# Fitting a nanobody to ribosomal protein L7ae

A binder that covers a mixed surface has to bury nonpolar side chains without stranding the charged groups beside them. The largely helical site on 50S ribosomal protein L7ae from a Bacillota bacterium poses this problem, with leucine, phenylalanine and alanine lying among arginine and glutamate. All structures and binding effects described here come from computation, and none from laboratory measurement.

Target sequence: MSYLNMLGLAQAAGAVVAGEGAVEAALRKSRVRLLLLASDASSNTTKRFRNLARRFQVPLLVIPASKDELGKCIGKGMRAVVGLTRHEFARLIEQGVQHEERAKTL

Starting nanobody: QVQLVETGGGLVQPGGSLKLSCAASGSISSAIITGWYRQAPGKQRELVATMTIDGATASEDSVKGRFTISRDNAKNTVYLQMNSLKPEDTAVYYCNAIYLFGGVREYWGQGTQVTVSS

A model of the two together, with the target as the first chain:
Amino acid sequence: MSYLNMLGLAQAAGAVVAGEGAVEAALRKSRVRLLLLASDASSNTTKRFRNLARRFQVPLLVIPASKDELGKCIGKGMRAVVGLTRHEFARLIEQGVQHEERAKTL
Amino acid sequence: QVQLVETGGGLVQPGGSLKLSCAASGSISSAIITGWYRQAPGKQRELVATMTIDGATASEDSVKGRFTISRDNAKNTVYLQMNSLKPEDTAVYYCNAIYLFGGVREYWGQGTQVTVSS
């Protein structure tokens, strides 16, 4: 199962927050276990969420998926950032992203 | 309503192996997530290993390479193979399953004790 399909399952289980405002609010409430940034997130969004991730001590991954792909896998419009709120999904997605990065030849 | 029952716990020497079983009263193949958690005395319950409906797995770093989650859909059973056991693996081990039955339904077993001691 791809990590994008795992994100779809996480969304169905209520374990995803999506969009810059919602994700920042969830971070401030200590609800986020993992942050994901789309590969084509703007430099401003990337800088903002790298700073927030550091501040709240939450791991952050920049994933190969575009904003369109990231939004689509959770049944929404384009999303630059999502947060996982449950550890089991965060762990599954981290490993899924790592497996896909290792499988690339170039 | 799904009932989960863990078996296979016991006393084992360091370096030994155990295989835990979690029998489900309902279809385990319909669970979107299944997993094993453990709770040592005085500690919070922690994830050990988890598996998606499609069979993708993840495990915590402390057990990576030593523990393997698997399932048998025909027997409605999830397993945890535990190898190279250490005293720090001593805990009550719990089976967990999450379903979507028109809403999120999460079920826990009662737990099975694993004790690693000489």
């Amino acid at each position: 199962m791809s990590y994008l399909n795992m994100l779809g399952l996480a969304q169905a289980a209520g374990a995803v927050v999506a969009g810059e405002g919602a994700v920042e609010a969830a971070l401030r409430k200590s609800r986020v276990r993992l942050l994901l940034l789309a590969s084509d997130a703007s430099s401003n969004t990337t800088k903002r969420f790298r700073n927030l991730a550091r501040r709240f001590q939450v791991p952050l991954l920049v994933i190969p998926a575009s904003k369109d792909e990231l939004g689509k896998c959770i049944g929404k419009g384009m999303r630059a950032v999502v947060g996982l709120t449950r550890h089991e999904f965060a762990r599954l997605i981290e490993q899924g992203v790592q497996h896909e990065e290792r499988a690339k030849t170039l | 309503q799904v009932q989960l029952v863990e078996t296979g716990g016991g006393l084992v020497q360091p370096g030994g192996s155990l295989k835990l079983s979690c029998a489900a009263s309902g279809s385990i193949s319909s669970a979107i997530i299944t997993g094993w958690y453990r709770q040592a005395p005085g500690k919070q319950r922690e994830l050990v290993a988890t598996m998606t409906i499609d069979g993708a797995t993840a495990s915590e770093d402390s057990v990576k390479g030593r523990f393997t989650i698997s399932r048998d859909n025909a027997k409605n059973t999830v397993y945890l193979q535990m190898n190279s056991l250490k005293p720090e693996d001593t805990a009550v081990y719990y089976c967990n399953a999450i379903y979507l039955f028109g809403g999120v339904r999460e079920y826990w077993g009662q737990g099975t004790q694993v004790t690693v001691s000489s």

Numbering runs sequentially along each chain, without an antibody scheme, and CDR1, CDR2 and CDR3 are the nanobody's variable loops. Each design makes one substitution in the working design, the best nanobody so far.

## Asp54 to Glu

Can the acidic side chain at CDR2 position 54 grow by one carbon?

Prediction: Asp54 to Glu is strongly disfavored by the calculation. Aspartate rests against the target's Met1, whereas the glutamate design has no reliable placement on the target. The charge is unchanged, which suggests that length or geometry matters. Asp54 stays.

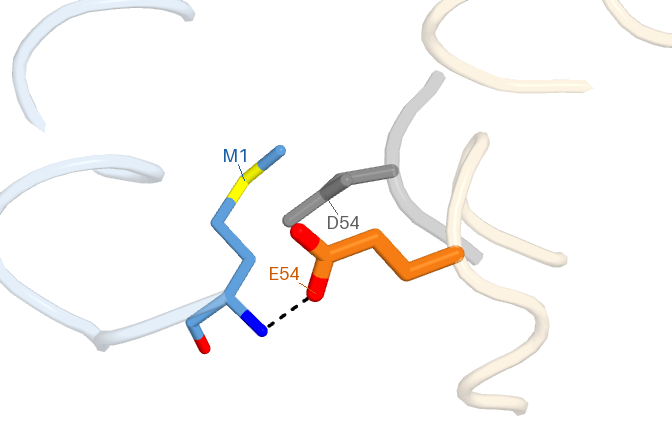
Asp54 to Glu beside target Met1, with the old side chain gray, the new one orange and the target residue blue. Each close-up shows one of several predicted models, with close polar atoms joined by dashes; some don't hold up in repeat predictions, and the text doesn't count them.

## Ile32 to Gly

What happens when Ile32 in CDR1 loses its side chain?

Prediction: With glycine, the nanobody is predicted to bind far worse. Isoleucine only grazes the target's Leu9 and Ala13, so its contacts hardly explain why the complex becomes uncertain. Glycine may loosen the loop. Ile32 is retained.

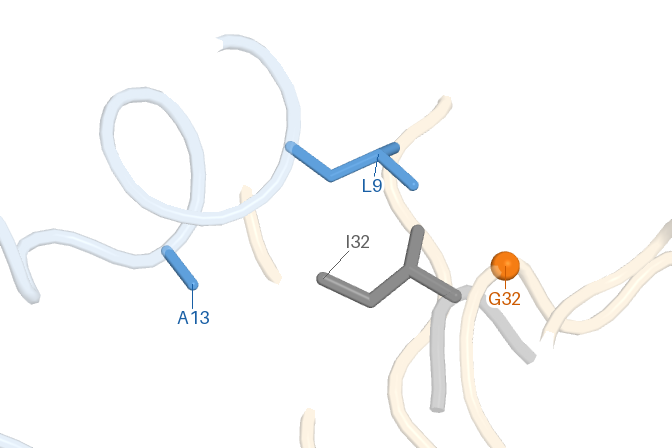
Ile32 to Gly, with target Leu9 and Ala13.

## Ala58 to Tyr

How does an aromatic ring fare in place of CDR2's Ala58?

Prediction: The predicted effect of tyrosine is strongly negative. Alanine lies against the target's helical residues Arg91, Leu92 and Gln95, and no convincing complex emerges with tyrosine. Its rigid ring may be too bulky, and the substitution is dropped.

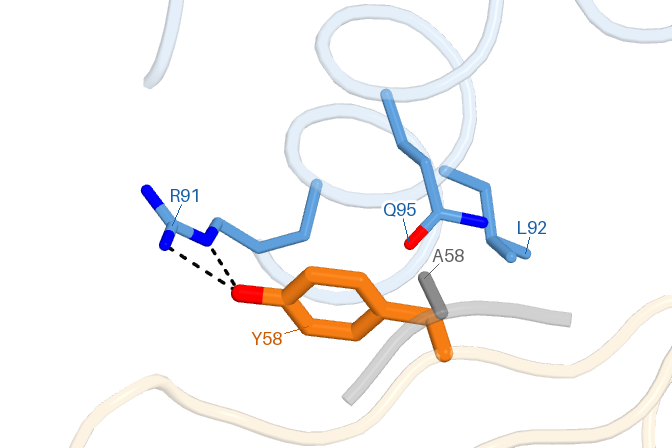
Ala58 to Tyr, with target Arg91, Leu92 and Gln95.

## Ala58 to Leu

How does leucine fare at the same position?

Prediction: Ala58 to Leu is favored by the calculation and enters the working design. Leucine meets the same target residues, Arg91, Leu92 and Gln95, probably covering their nonpolar parts more fully. The gain comes even though binder Ser59 loses its backbone hydrogen bond to Arg91 and binder Glu60 stops packing against target His87.

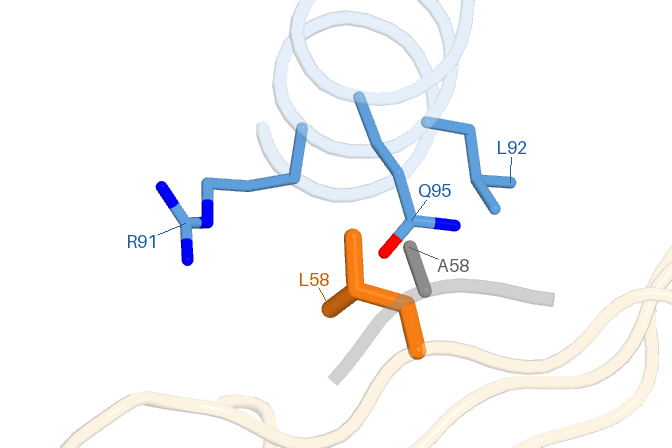
Ala58 to Leu, with target Arg91, Leu92 and Gln95.

## Ile98 to Ala

What follows from shrinking Ile98 in CDR3 to alanine?

Prediction: This design is predicted to bind far worse and is set aside. Isoleucine just brushes the target's Arg86, Glu88 and Phe89, yet alanine leaves the binding arrangement unresolved. Bulk here may fill space or support the loop.

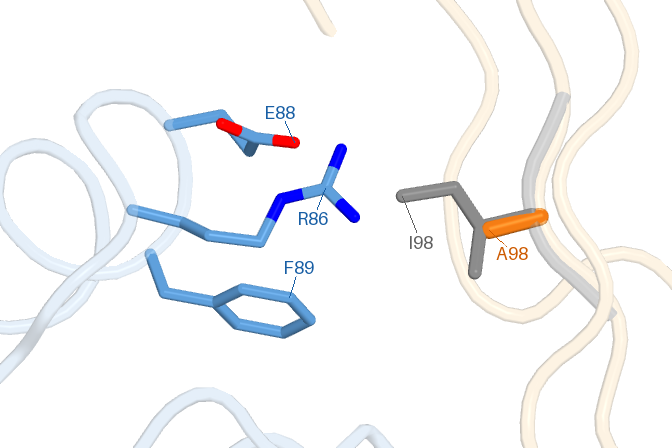
Ile98 to Ala, laid onto the earlier design's pose, with target Arg86, Glu88 and Phe89.

## Asp54 to Met

Does a nonpolar side chain suit CDR2 position 54?

Prediction: The calculation strongly disfavors Asp54 to Met. In the working design, aspartate both touches target Met1 and hydrogen-bonds to its backbone. Methionine gives no dependable complex. Together with the glutamate result, this suggests a need for a short polar group, and Asp54 stays.

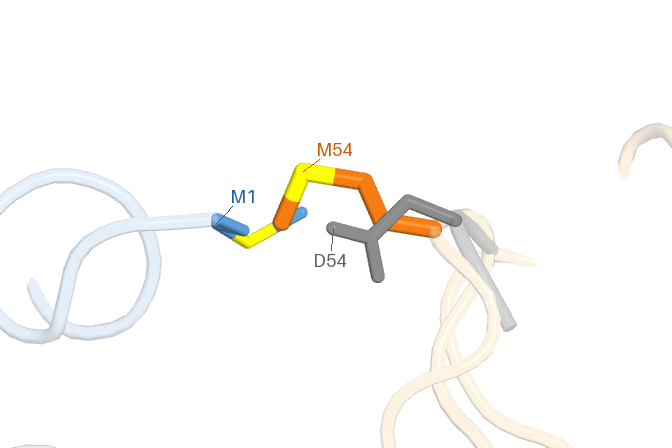
Asp54 to Met, laid onto the earlier design's pose, with target Met1.

## Glu106 to Gln

What if Glu106 in CDR3 keeps its shape but loses its charge?

Prediction: Glutamine has a large negative predicted effect and is not kept. Glutamate forms a salt bridge with target Arg86 while sitting near the negatively charged target Glu88. With glutamine the nanobody's placement is uncertain, so the attraction probably outweighs the repulsion.

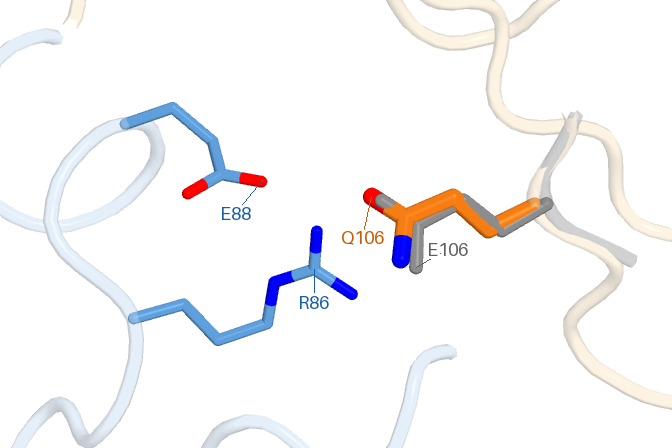
Glu106 to Gln, laid onto the earlier design's pose, with target Arg86 and Glu88.

## Thr52 to Ser

Does removing a methyl group from Thr52 in CDR2 matter?

Prediction: Serine is strongly disfavored by the calculation. Threonine fits against the target's Met6 and Leu92, which serine scarcely reaches, and binder Leu58 also loses contact with Leu92. The methyl appears to hold a small nonpolar cluster together. Thr52 remains.

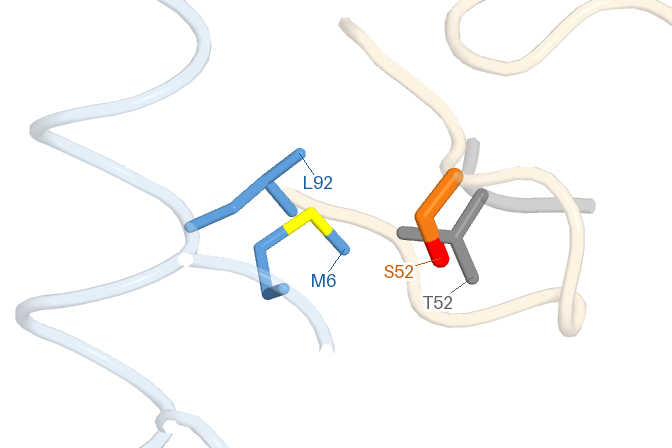
Thr52 to Ser, with target Met6 and Leu92.

## Ile98 to Met

What does an unbranched side chain do at CDR3 position 98?

Prediction: With Ile98 to Met, the nanobody is predicted to bind better. Where isoleucine only skims the target's Arg86, Glu88 and Phe89, methionine settles against Phe89. Its longer, flexible chain plausibly reaches the aromatic ring more easily. Met98 joins Leu58 in the working design.

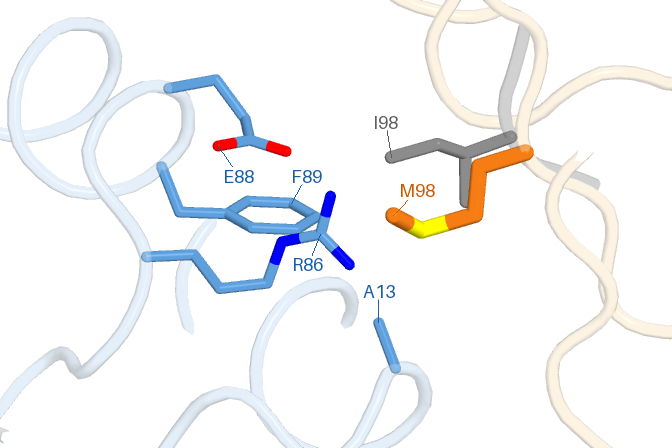
Ile98 to Met, with target Ala13, Arg86, Glu88 and Phe89.

## Glu106 to Gln, with Met98 present

Does glutamine at position 106 behave differently now that CDR3 carries Met98?

Prediction: The predicted effect is again strongly negative. Glutamate still pairs with target Arg86 near target Glu88, and glutamine again yields no trustworthy complex. The charge seems important in both backgrounds, and Glu106 stays.

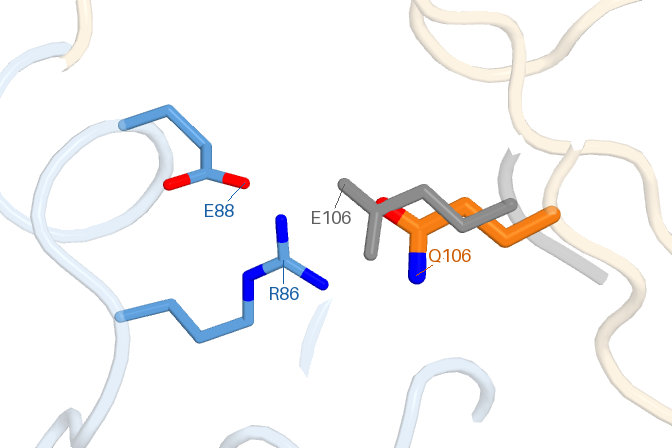
Glu106 to Gln, with target Arg86 and Glu88.

## Thr57 to Tyr

What comes of placing tyrosine at CDR2 position 57?

Prediction: Thr57 to Tyr is about neutral in the calculation. Both residues make a backbone hydrogen bond to target Gln95, an interaction that probably depends little on the side chain. The working design keeps Thr57.

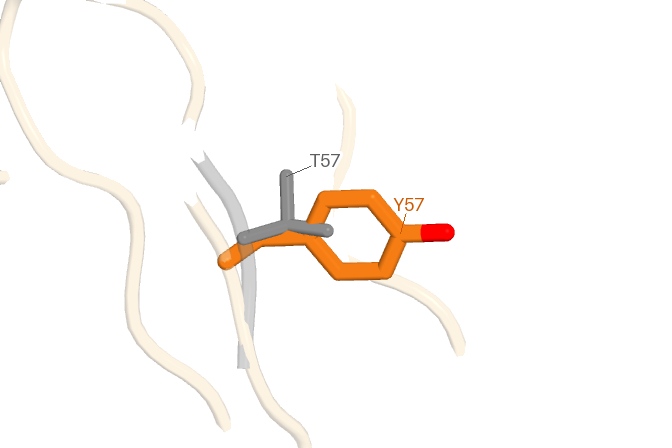
Thr57 to Tyr, with no target residue close enough to be drawn.

## Leu58 to Gln

Can polar glutamine take the place of Leu58 in CDR2?

Prediction: This design is predicted to bind worse, so Leu58 remains. Glutamine keeps contact with the target's Arg91 and Gln95 but loses Leu92, probably a poor partner for an amide. Binder Thr50 also parts from Leu92, Thr52 from target Met6, and Leu100 from target Ala12. New contacts from binder Ile32 to target Leu9 and binder Val104 to Ala12 evidently do not compensate, nor does the restored Ser59 backbone bond to Arg91.

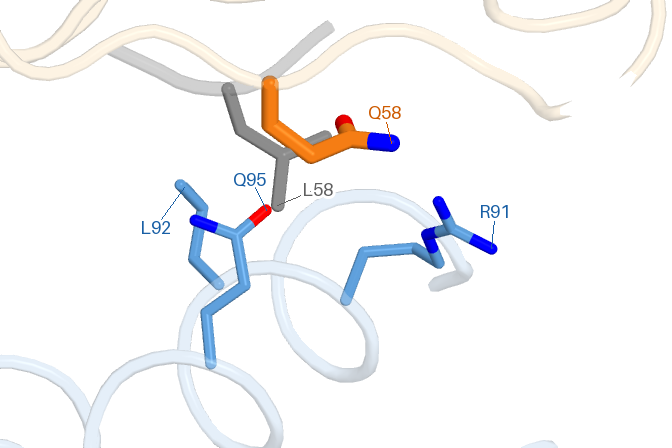
Leu58 to Gln, with target Arg91, Leu92 and Gln95.

## Leu100 to Pro

How does CDR3 respond to proline in place of Leu100?

Prediction: Predicted binding is about the same. Leucine touches target Ala12, while proline has no lasting target contact. Binder Val104 picks up Ala12 and may make up the difference, although binder Thr50 and Thr52 lose target Leu92 and Met6, respectively. Leu100 is kept.

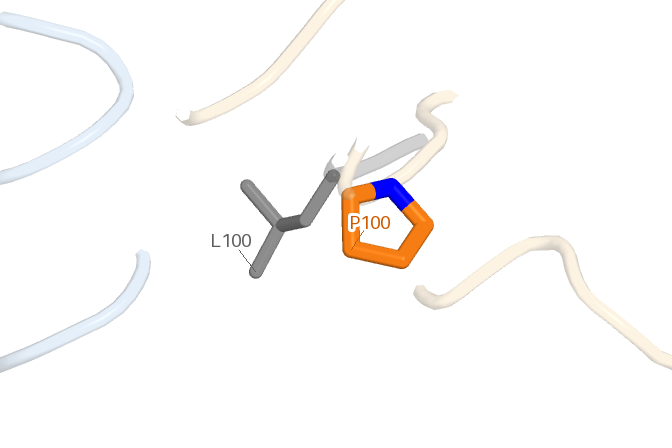
Leu100 to Pro, with the old binder laid onto the new pose and no target residue close enough to be drawn.

## Ile33 to Leu

What changes when Ile33 in CDR1 becomes its isomer, leucine?

Prediction: The predicted effect is positive, and Leu33 is carried forward. Isoleucine contacts target Phe89, whereas leucine reaches both Phe89 and Leu92. Moving the branch point seems to let the same nonpolar bulk span neighboring turns of the target's helix.

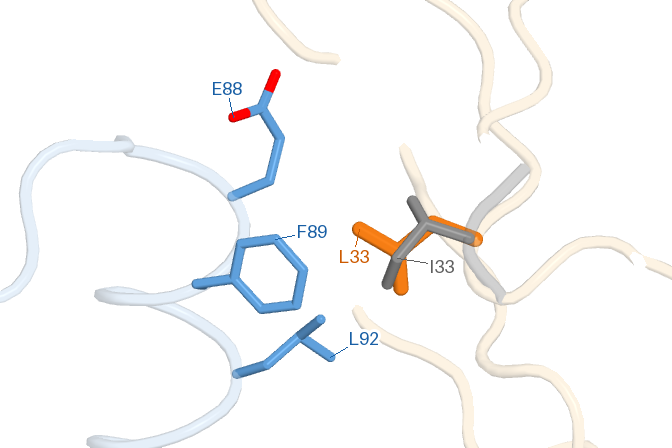
Ile33 to Leu, with target Glu88, Phe89 and Leu92.

## Thr50 to Pro

Does proline suit position 50 in CDR2?

Prediction: Thr50 to Pro is disfavored by the calculation and is discarded. Either residue touches target Leu92, but with proline, binder Leu33 loses its own contact there, while binder Glu60 gains packing against target Arg91. Proline's constrained backbone may shift the surrounding side chains.

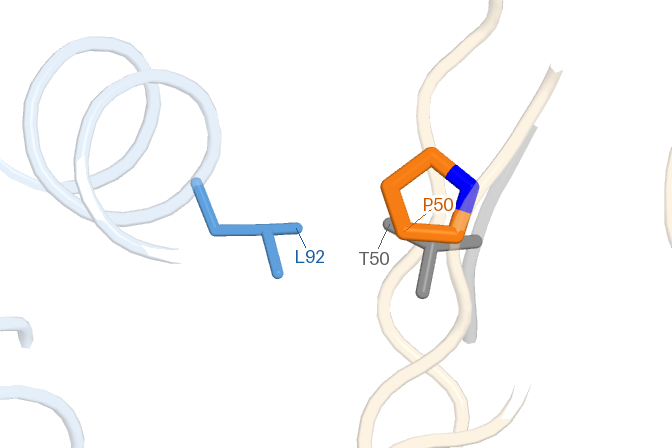
Thr50 to Pro, with target Leu92.

## Leu100 to Ser

How does small, polar serine perform at CDR3 position 100?

Prediction: With Leu100 to Ser, the nanobody is predicted to bind far worse. Leucine now covers the target's Ala12 and Ala13, and serine holds no consistent contact. That loss alone is an incomplete explanation, since proline also loses contact. Proline's rigid nonpolar ring, or the accompanying Val104 contact, may supply what serine lacks. Leu100 stays.

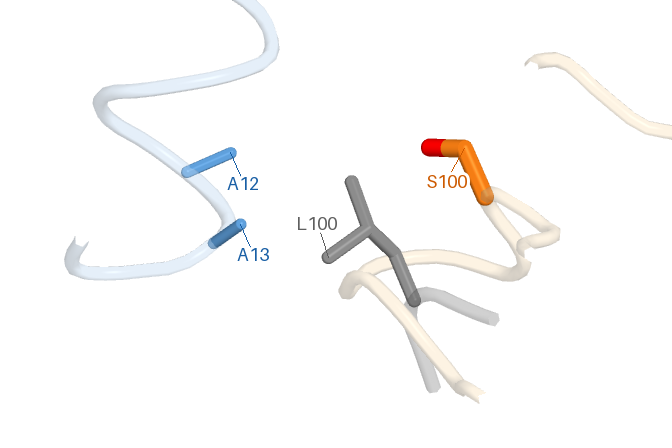
Leu100 to Ser, with target Ala12 and Ala13.

## Ala56 to Asp

What does an added negative charge do at CDR2 position 56?

Prediction: The predicted effect of Ala56 to Asp is roughly neutral. Alanine has no persistent target contact, and aspartate adds a hydrogen bond to the backbone of target Met1. However, binder Asp54 loses its bond to that backbone, so one interaction apparently replaces another. Ala56 is retained.

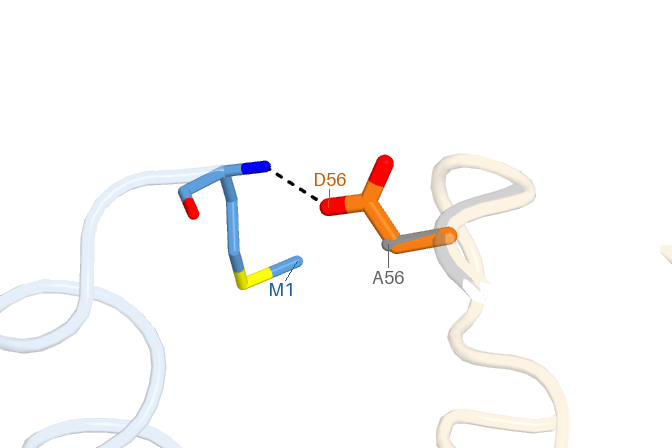
Ala56 to Asp, with target Met1.

## Thr52 to Asn

Can an amide side chain stand in for Thr52 in CDR2?

Prediction: The calculation strongly disfavors asparagine. Threonine nestles against the target's Met6 and Leu92, while the variant cannot be placed with confidence. Like serine, asparagine lacks the methyl group that probably suits these nonpolar neighbors. Thr52 stays.

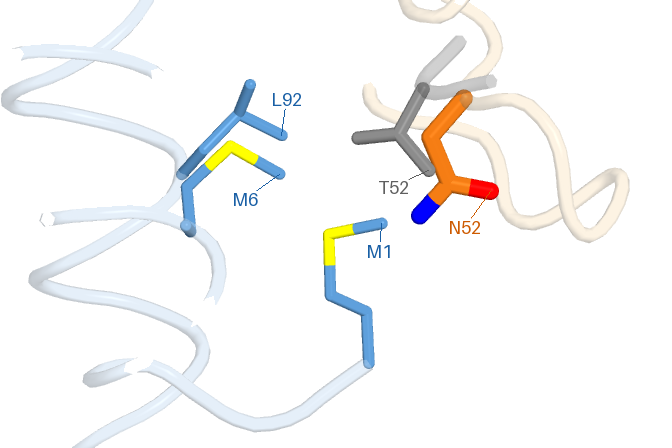
Thr52 to Asn, with target Met1, Met6 and Leu92.

## Ile33 to Leu, Ala58 to Leu and Ile98 to Met together

The best design overall carries these three substitutions. It is predicted to bind far better than the starting nanobody, and its interface is modelled with confidence.

Final sequence: QVQLVETGGGLVQPGGSLKLSCAASGSISSAILTGWYRQAPGKQRELVATMTIDGATLSEDSVKGRFTISRDNAKNTVYLQMNSLKPEDTAVYYCNAMYLFGGVREYWGQGTQVTVSS

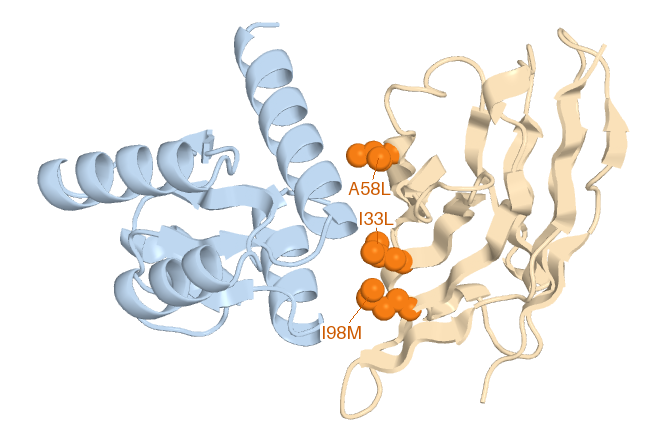
The whole final complex, with the target pale blue, the binder pale orange and the side chains that differ from the start as orange spheres.

## What this target wants from a binder

The predictions favor well-fitted nonpolar side chains around the target's Phe89 and Leu92. On the binder, Leu33 spans both, Met98 meets Phe89, and Leu58 covers Leu92 and its helical neighbors. Threonine is preferred at binder positions 50 and 52, which also touch Leu92. Binder Leu100 and Val104 cover the target's alanine patch, with proline tolerated at 100.

Around this core, the calculation favors short, acidic Asp54 beside target Met1 and charged Glu106 opposite target Arg86. In the final model, the binder's framework adds hydrogen bonds from Tyr37 to target Glu88 and from Glu60 to target His87, plus salt bridges from Glu60 and Asp61 to target Arg91, although no substitution tests them.

The predictions argue against stripping bulk from binder positions 32 and 98, lengthening Asp54, neutralizing Glu106 or giving up the methyl of Thr52. They also disfavor tyrosine or glutamine at 58, proline at 50 and serine at 100. Every predicted gain here comes from exchanging one nonpolar side chain for another that appears to fit better.